Substitutions at the interface of a nanobody and an acyltransferase

The starting design is a 126-residue nanobody that sits against a mostly helical patch of its target, a phospholipid/glycerol acyltransferase domain-containing protein from Planctomycetota. Every structure and binding outcome here comes from computation, not experiment.

Target sequence: MNAPRRAWYALLQQVARVLFVVVFGIRVYHRHRLPRRGGVLVVANHQSYLDPILAAVGMPRPYHPMARESLFRFAPFRWLIRSLYAFPVRRGRADVAAVREAMRRLKAGAVVLMFPEGTRTRDGSIRPLHGGPVAIAVRAAVPLVPMVIDGAFEAWPRTRPLPRPHTIRVACGRPVSAAQAAAGDPDDVMAGLRQQMLDLQAELRRMGAGAV

Starting design: QVQLQESGGGLVQAGGSLRLSCAASERISNIFVMGWFRQGPGKEREFAAAIFPDVDTTYYADSVKGRFTISRDNDKNTVYLQMNSLKPDDTAVYYCAAVLNPYYTALFSRNYYDYWGQGTQVTVSS

Numbering is sequential along each chain, with no antibody scheme. The binder's Phe32 (CDR1) and Phe52, Asp54 and Thr57 (CDR2) gather around target Arg139. Binder Tyr59 (CDR2) spans the target helices bearing Val138 and Ala182, while Thr105, Leu107 and Phe108 (CDR3) cover small nonpolar side chains on those helices. Each variant is made from the best design so far, called the template, and compared with it.

1. What's the binding verdict on Y103F? Prediction: indifferent, with no real change. Neither tyrosine nor phenylalanine at this CDR3 position keeps steady contact with the target, so the hydroxyl seems dispensable. Binder Thr57 loses its packing against target Ala141 at no evident cost. The template keeps Tyr103.

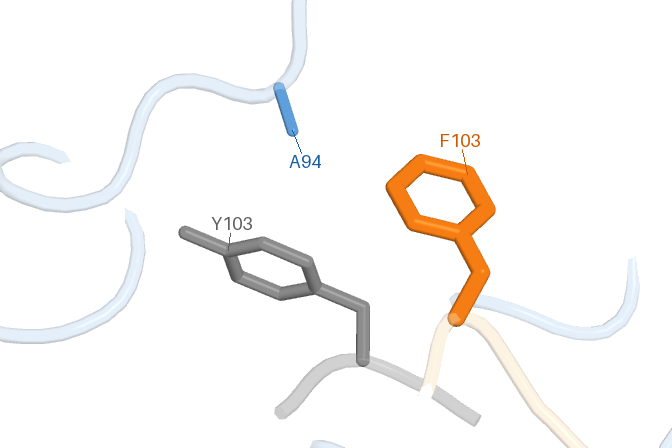
Y103F near target Ala94, with the old binder laid onto the new pose, the old side chain gray, the new one orange and the target's residues blue. Here and below, any dashes link polar atoms that lie close in one sampled model; only those that persist from model to model count as bonds in the text.

2. Does Y59A give better affinity than the template has? Prediction: no, far poorer affinity. Binder Tyr59 hydrogen-bonds to the backbone of target Val138 and lies against Val138, Ala178, Ala179 and Ala182. Alanine lacks both ring and hydroxyl, which probably explains why the variant has no reliable pose. Tyr59 stays.

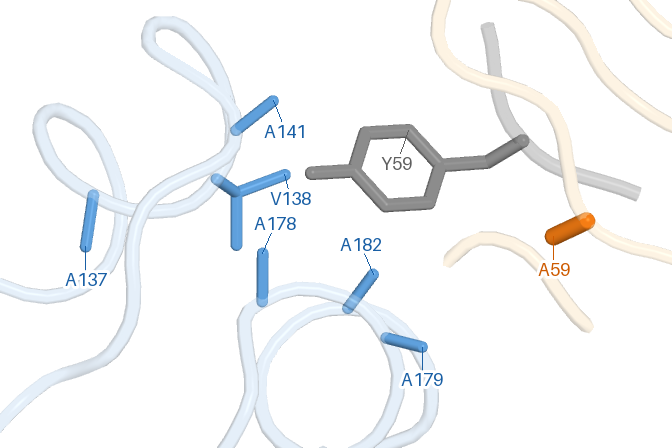
Y59A with target Val138, Ala178, Ala179 and Ala182.

3. Would F108N be expected to raise or lower binding? Prediction: lower it sharply, most likely. Binder Phe108 rests on target Ala182 and Ala183. A small polar amide is presumably a poor cover for their methyl groups, and the variant cannot be placed with confidence. The template is unchanged.

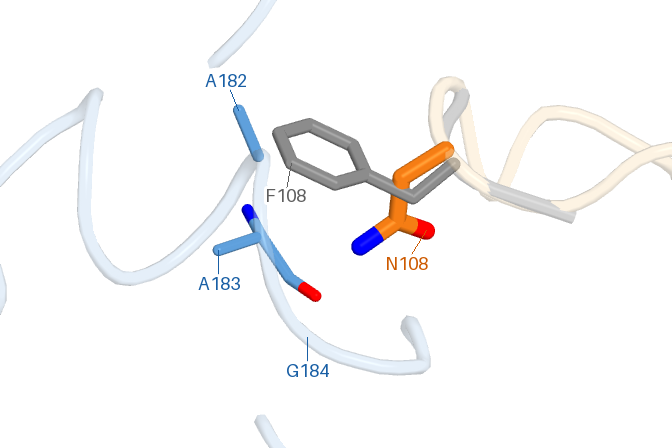
F108N laid onto the earlier pose, beside target Ala182, Ala183 and Gly184.

4. Does a variant with F52L, Y59G and Y103L bind better or worse than the template? Prediction: worse; binding drops. The binder gives up Phe52's ring against target Val138 and Arg139, along with Tyr59's bridge between helices, while Tyr103 has no steady contact to lose. No dependable pose emerges, and blame cannot be divided. None is kept.

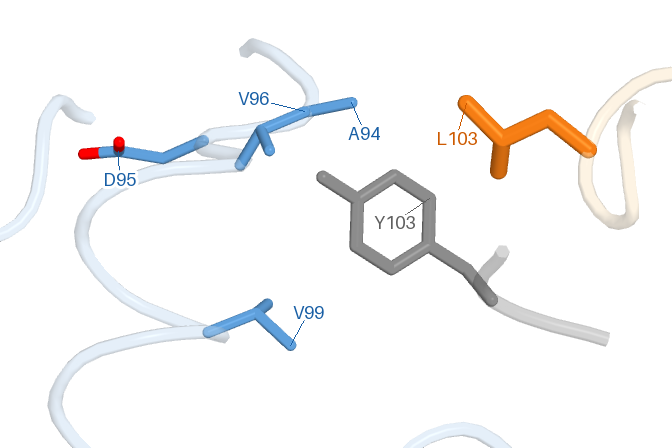
Y103L laid onto the earlier pose, near target Ala94, Asp95, Val96 and Val99.

5. Gain, loss or no change from T57A? Prediction: loss. Binder Thr57 hydrogen-bonds to target Lys107 and the backbone of Arg139, and nestles against Arg139 and Ala141. Alanine has no hydroxyl to offer, a likely reason for the setback, though its pose is uncertain. Thr57 remains.

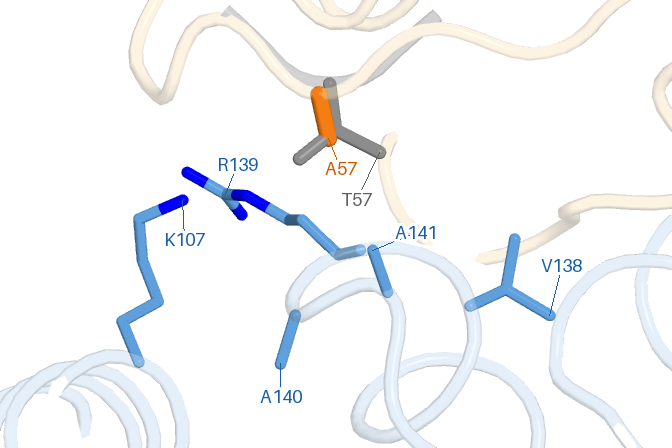
T57A with target Lys107, Arg139 and Ala141.

6. What's the verdict on F52V? Prediction: unfavorable, with weaker binding. Binder Phe52 lays a broad ring against target Val138 and Arg139. Valine is also nonpolar but probably too short to fill that space, and no convincing pose results. The template retains Phe52.

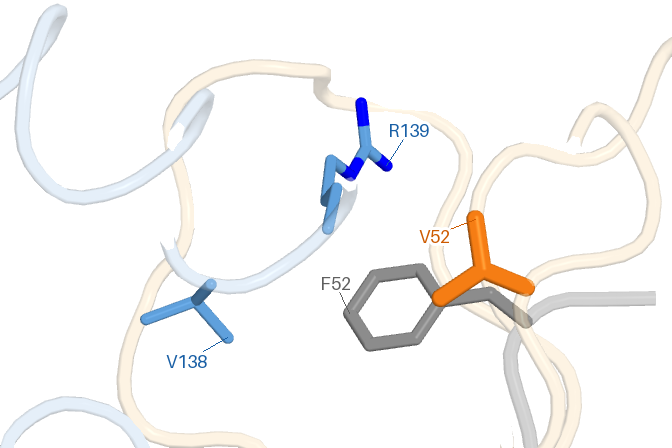
F52V with target Val138 and Arg139.

7. Does F32Y improve on the template's affinity? Prediction: yes, better affinity. The binder's CDR1 ring lies against target Arg139 both before and after. A hydroxyl may suit the polar surroundings of an arginine, but no new hydrogen bond appears, so the contacts leave the gain unexplained. Tyr32 joins the template.

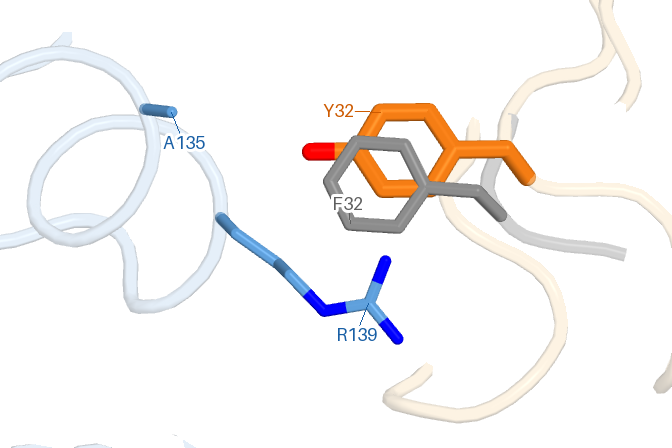
F32Y with target Ala135 and Arg139.

8. Should Y59L raise or lower binding? Prediction: most likely lower it, and by a lot. Leucine keeps nonpolar bulk at this binder position but lacks tyrosine's flat ring and its hydrogen bond to target Val138. The variant has no trustworthy pose, suggesting that greasiness alone is insufficient. It is set aside.

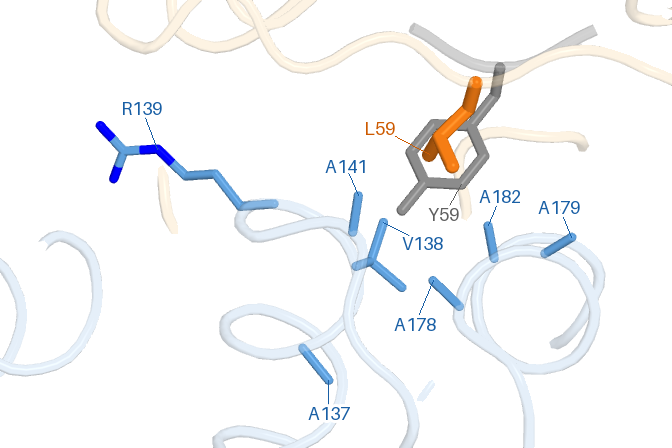
Y59L among target Val138, Ala178, Ala179 and Ala182.

9. Is binding better or worse with F52Y, A106S and F108H together? Prediction: worse; binding falls. In the template, Phe52 meets target Val138 and Arg139, Ala106 in CDR3 only grazes target Ala182, Gly184 and Pro186, and Phe108 covers target Ala182 and Ala183. Each substitution adds polarity, but the pose is unresolved and none can be singled out. The template stands.

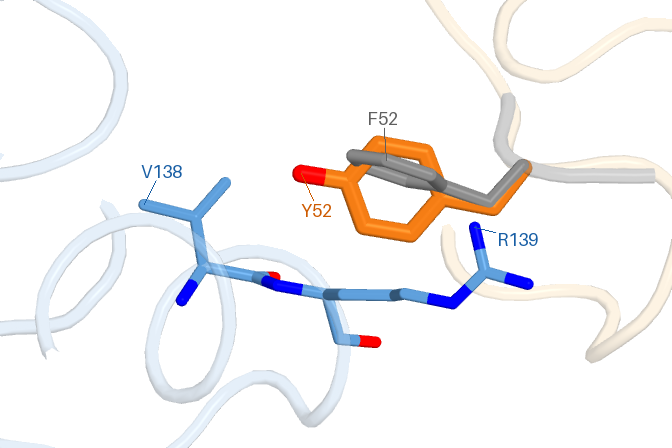
F52Y laid onto the earlier pose, beside target Val138 and Arg139.

10. Gain, loss or no change from D54E? Prediction: essentially no change. Binder Asp54 forms a salt bridge with target Arg139, and the longer glutamate keeps it while also reaching target Arg100. Greater side-chain flexibility may offset the added pairing. Asp54 is retained.

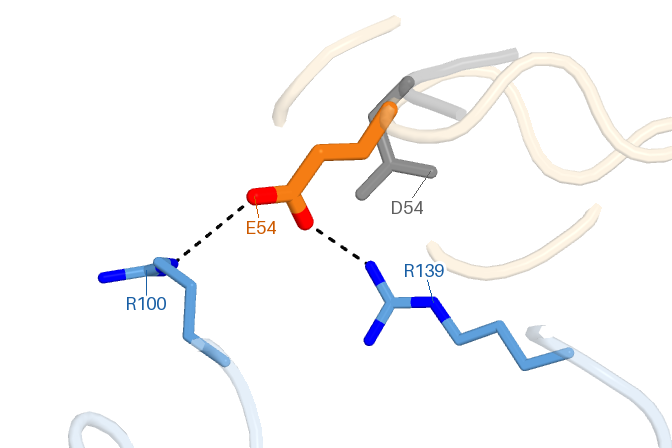
D54E with target Arg100 and Arg139.

11. What's the binding verdict on Y59T? Prediction: unfavorable, with much weaker binding. Threonine has a hydroxyl, but it probably sits too close to the binder's backbone to reach target Val138 as tyrosine's does. There is also no ring to cover the nearby target alanines, and the pose is uncertain. Tyr59 stays.

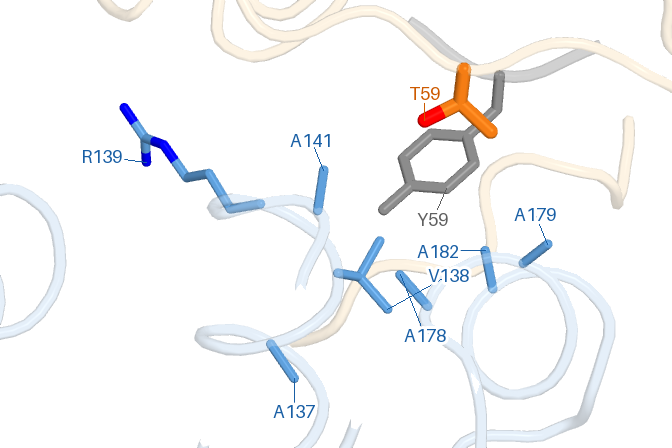
Y59T with target Val138, Ala178, Ala179 and Ala182.

12. Does F108E give better affinity than the template has? Prediction: no, far poorer affinity. The binder's ring against target Ala182 and Ala183 becomes a carboxylate, and no reliable pose is found. Alanines presumably offer a charged group nothing in return for the water it must shed. The substitution is dropped.

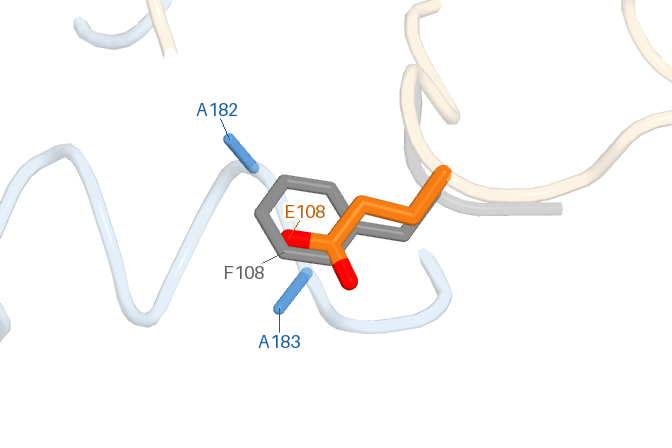
F108E with target Ala182 and Ala183.

13. Would F108H alone be expected to raise or lower binding? Prediction: raise it, most likely. Binder Phe108 touches target Ala182 and Ala183, whereas histidine touches only Ala183. Unlike asparagine and glutamate, it preserves an aromatic ring, though the contacts do not explain its advantage over phenylalanine. Variant 9's loss therefore probably involves F52Y or A106S. His108 enters the template.

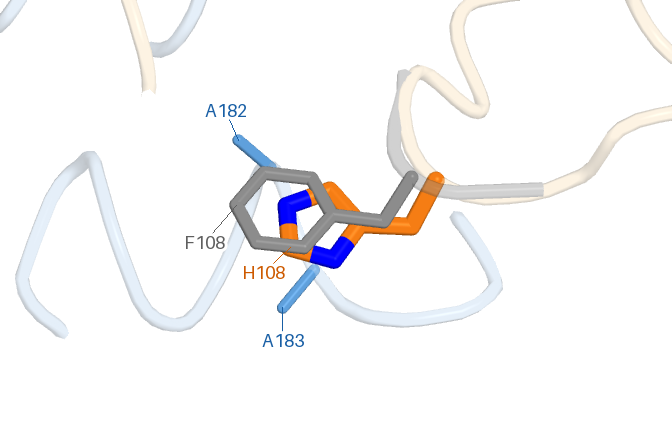
F108H with target Ala182 and Ala183.

14. Does a variant carrying Y59I, T105A and H108F bind better or worse? Prediction: worse; binding drops steeply. The binder loses Tyr59's ring and hydroxyl, shortens Thr105 where it meets target Ala135 and Val138, and reverts to phenylalanine at 108. No firm pose emerges. Earlier variants make Y59I the main suspect, although it is not isolated here. The template is unchanged.

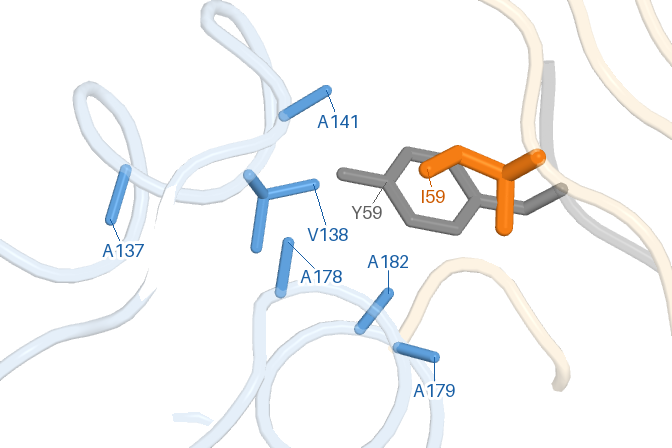
Y59I among target Val138, Ala178, Ala179 and Ala182.

15. Gain, loss or no change from T105I? Prediction: no appreciable change. Isoleucine rests on target Ala135 and Val138 just as binder Thr105 does, suggesting that the hydroxyl is unnecessary. Binder Leu107 loses contact with Val138, which may cancel any benefit of the extra bulk. The template keeps Thr105.

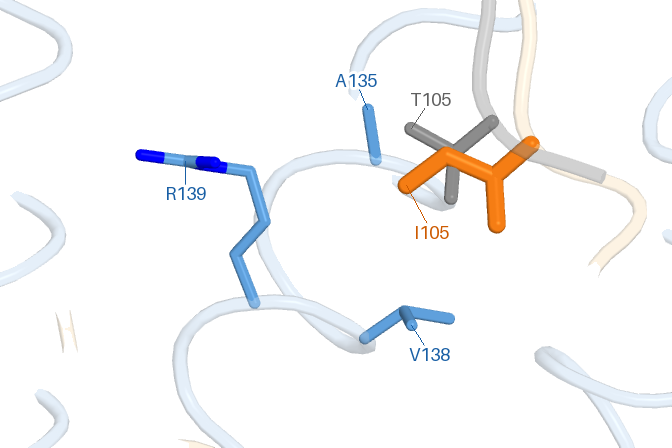
T105I with target Ala135, Val138 and Arg139.

16. What's the verdict on Y103S, T105V and A106T together? Prediction: favorable, with stronger binding. Binder Ser103, like the tyrosine before it, has no lasting target contact, and Val105 keeps threonine's packing against target Ala135 and Val138. Where binder Ala106 only brushes target Ala182 and Pro186, Thr106 hydrogen-bonds to the backbone of Gly184 in a target loop. That bond may contribute, but no substitution can be credited alone. Binder Leu107 loses contact with Val138. All three substitutions are carried forward.

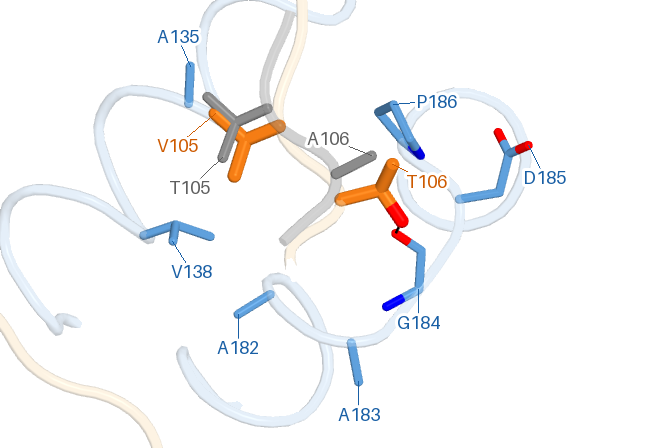
T105V and A106T with target Ala135, Val138, Ala182, Gly184 and Pro186.

17. Do Y32F, D54E and Y59I together improve affinity? Prediction: no, it is far poorer. Binder Tyr32 and Asp54 both engage target Arg139; Y32F undoes an earlier gain, while D54E alone makes little difference. The variant cannot be placed reliably. Losing Tyr59's hold on both target helices is the likeliest main cause, though the effects are entangled. None is adopted.

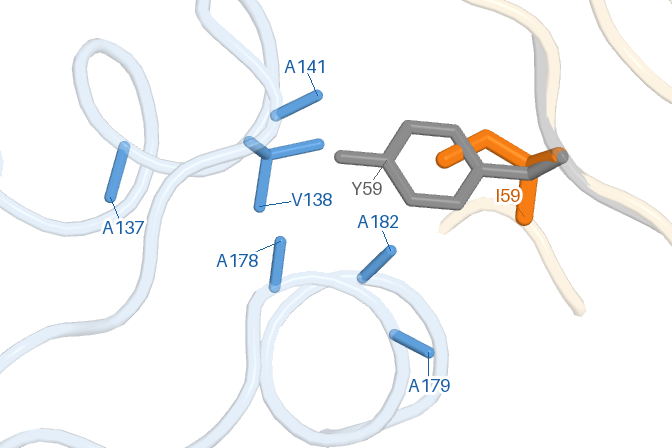
Y59I laid onto the earlier pose, among target Val138, Ala178, Ala179 and Ala182.

18. Relative to the template, should H108Y raise or lower binding? Prediction: lower it, most likely. Binder His108 touches target Ala183, and tyrosine extends that contact to Ala182. However, binder Tyr104 loses its packing against target Pro186, so the larger ring may shift how CDR3 sits. His108 stays.

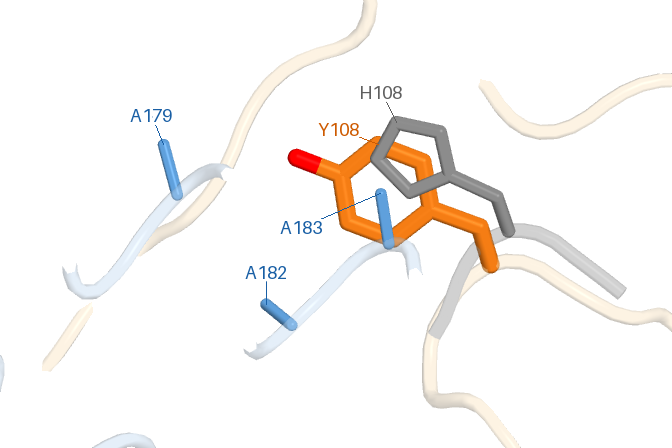
H108Y with target Ala179, Ala182 and Ala183.

The best design overall is variant 16, which carries F32Y, Y103S, T105V, A106T and F108H. It is predicted to bind far better than the starting design, and its interface is modelled with moderate confidence.

Final design: QVQLQESGGGLVQAGGSLRLSCAASERISNIYVMGWFRQGPGKEREFAAAIFPDVDTTYYADSVKGRFTISRDNDKNTVYLQMNSLKPDDTAVYYCAAVLNPSYVTLHSRNYYDYWGQGTQVTVSS

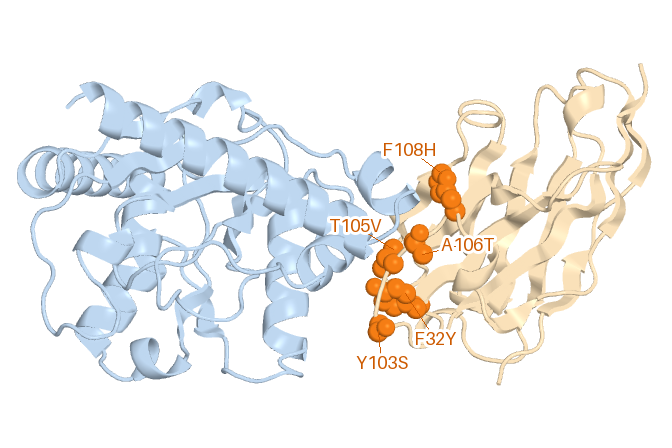
The whole final complex, with the target pale blue, the binder pale orange and the side chains that differ from the start as orange spheres.

What does this target want from a binder? Above all, the predictions favor tyrosine at binder position 59, with its ring across the alanine-rich surface and its hydroxyl on the backbone of target Val138. Around target Arg139, they favor the binder's aromatic Tyr32 and Phe52, either acidic residue at 54, and Thr57, which also hydrogen-bonds to target Lys107.

In CDR3, they favor a compact ring at 108, preferably histidine, against target Ala183. Position 105 accepts threonine, isoleucine or valine against target Ala135 and Val138, while 103 appears to matter little. The best model also has binder Thr106 hydrogen-bonded to target Gly184, binder Leu107 bonded backbone to backbone with target Ala182, and binder Tyr104 against target Pro186. The predictions argue against small or aliphatic residues at 59, valine at 52, alanine at 57, and asparagine, glutamate or the larger tyrosine at 108.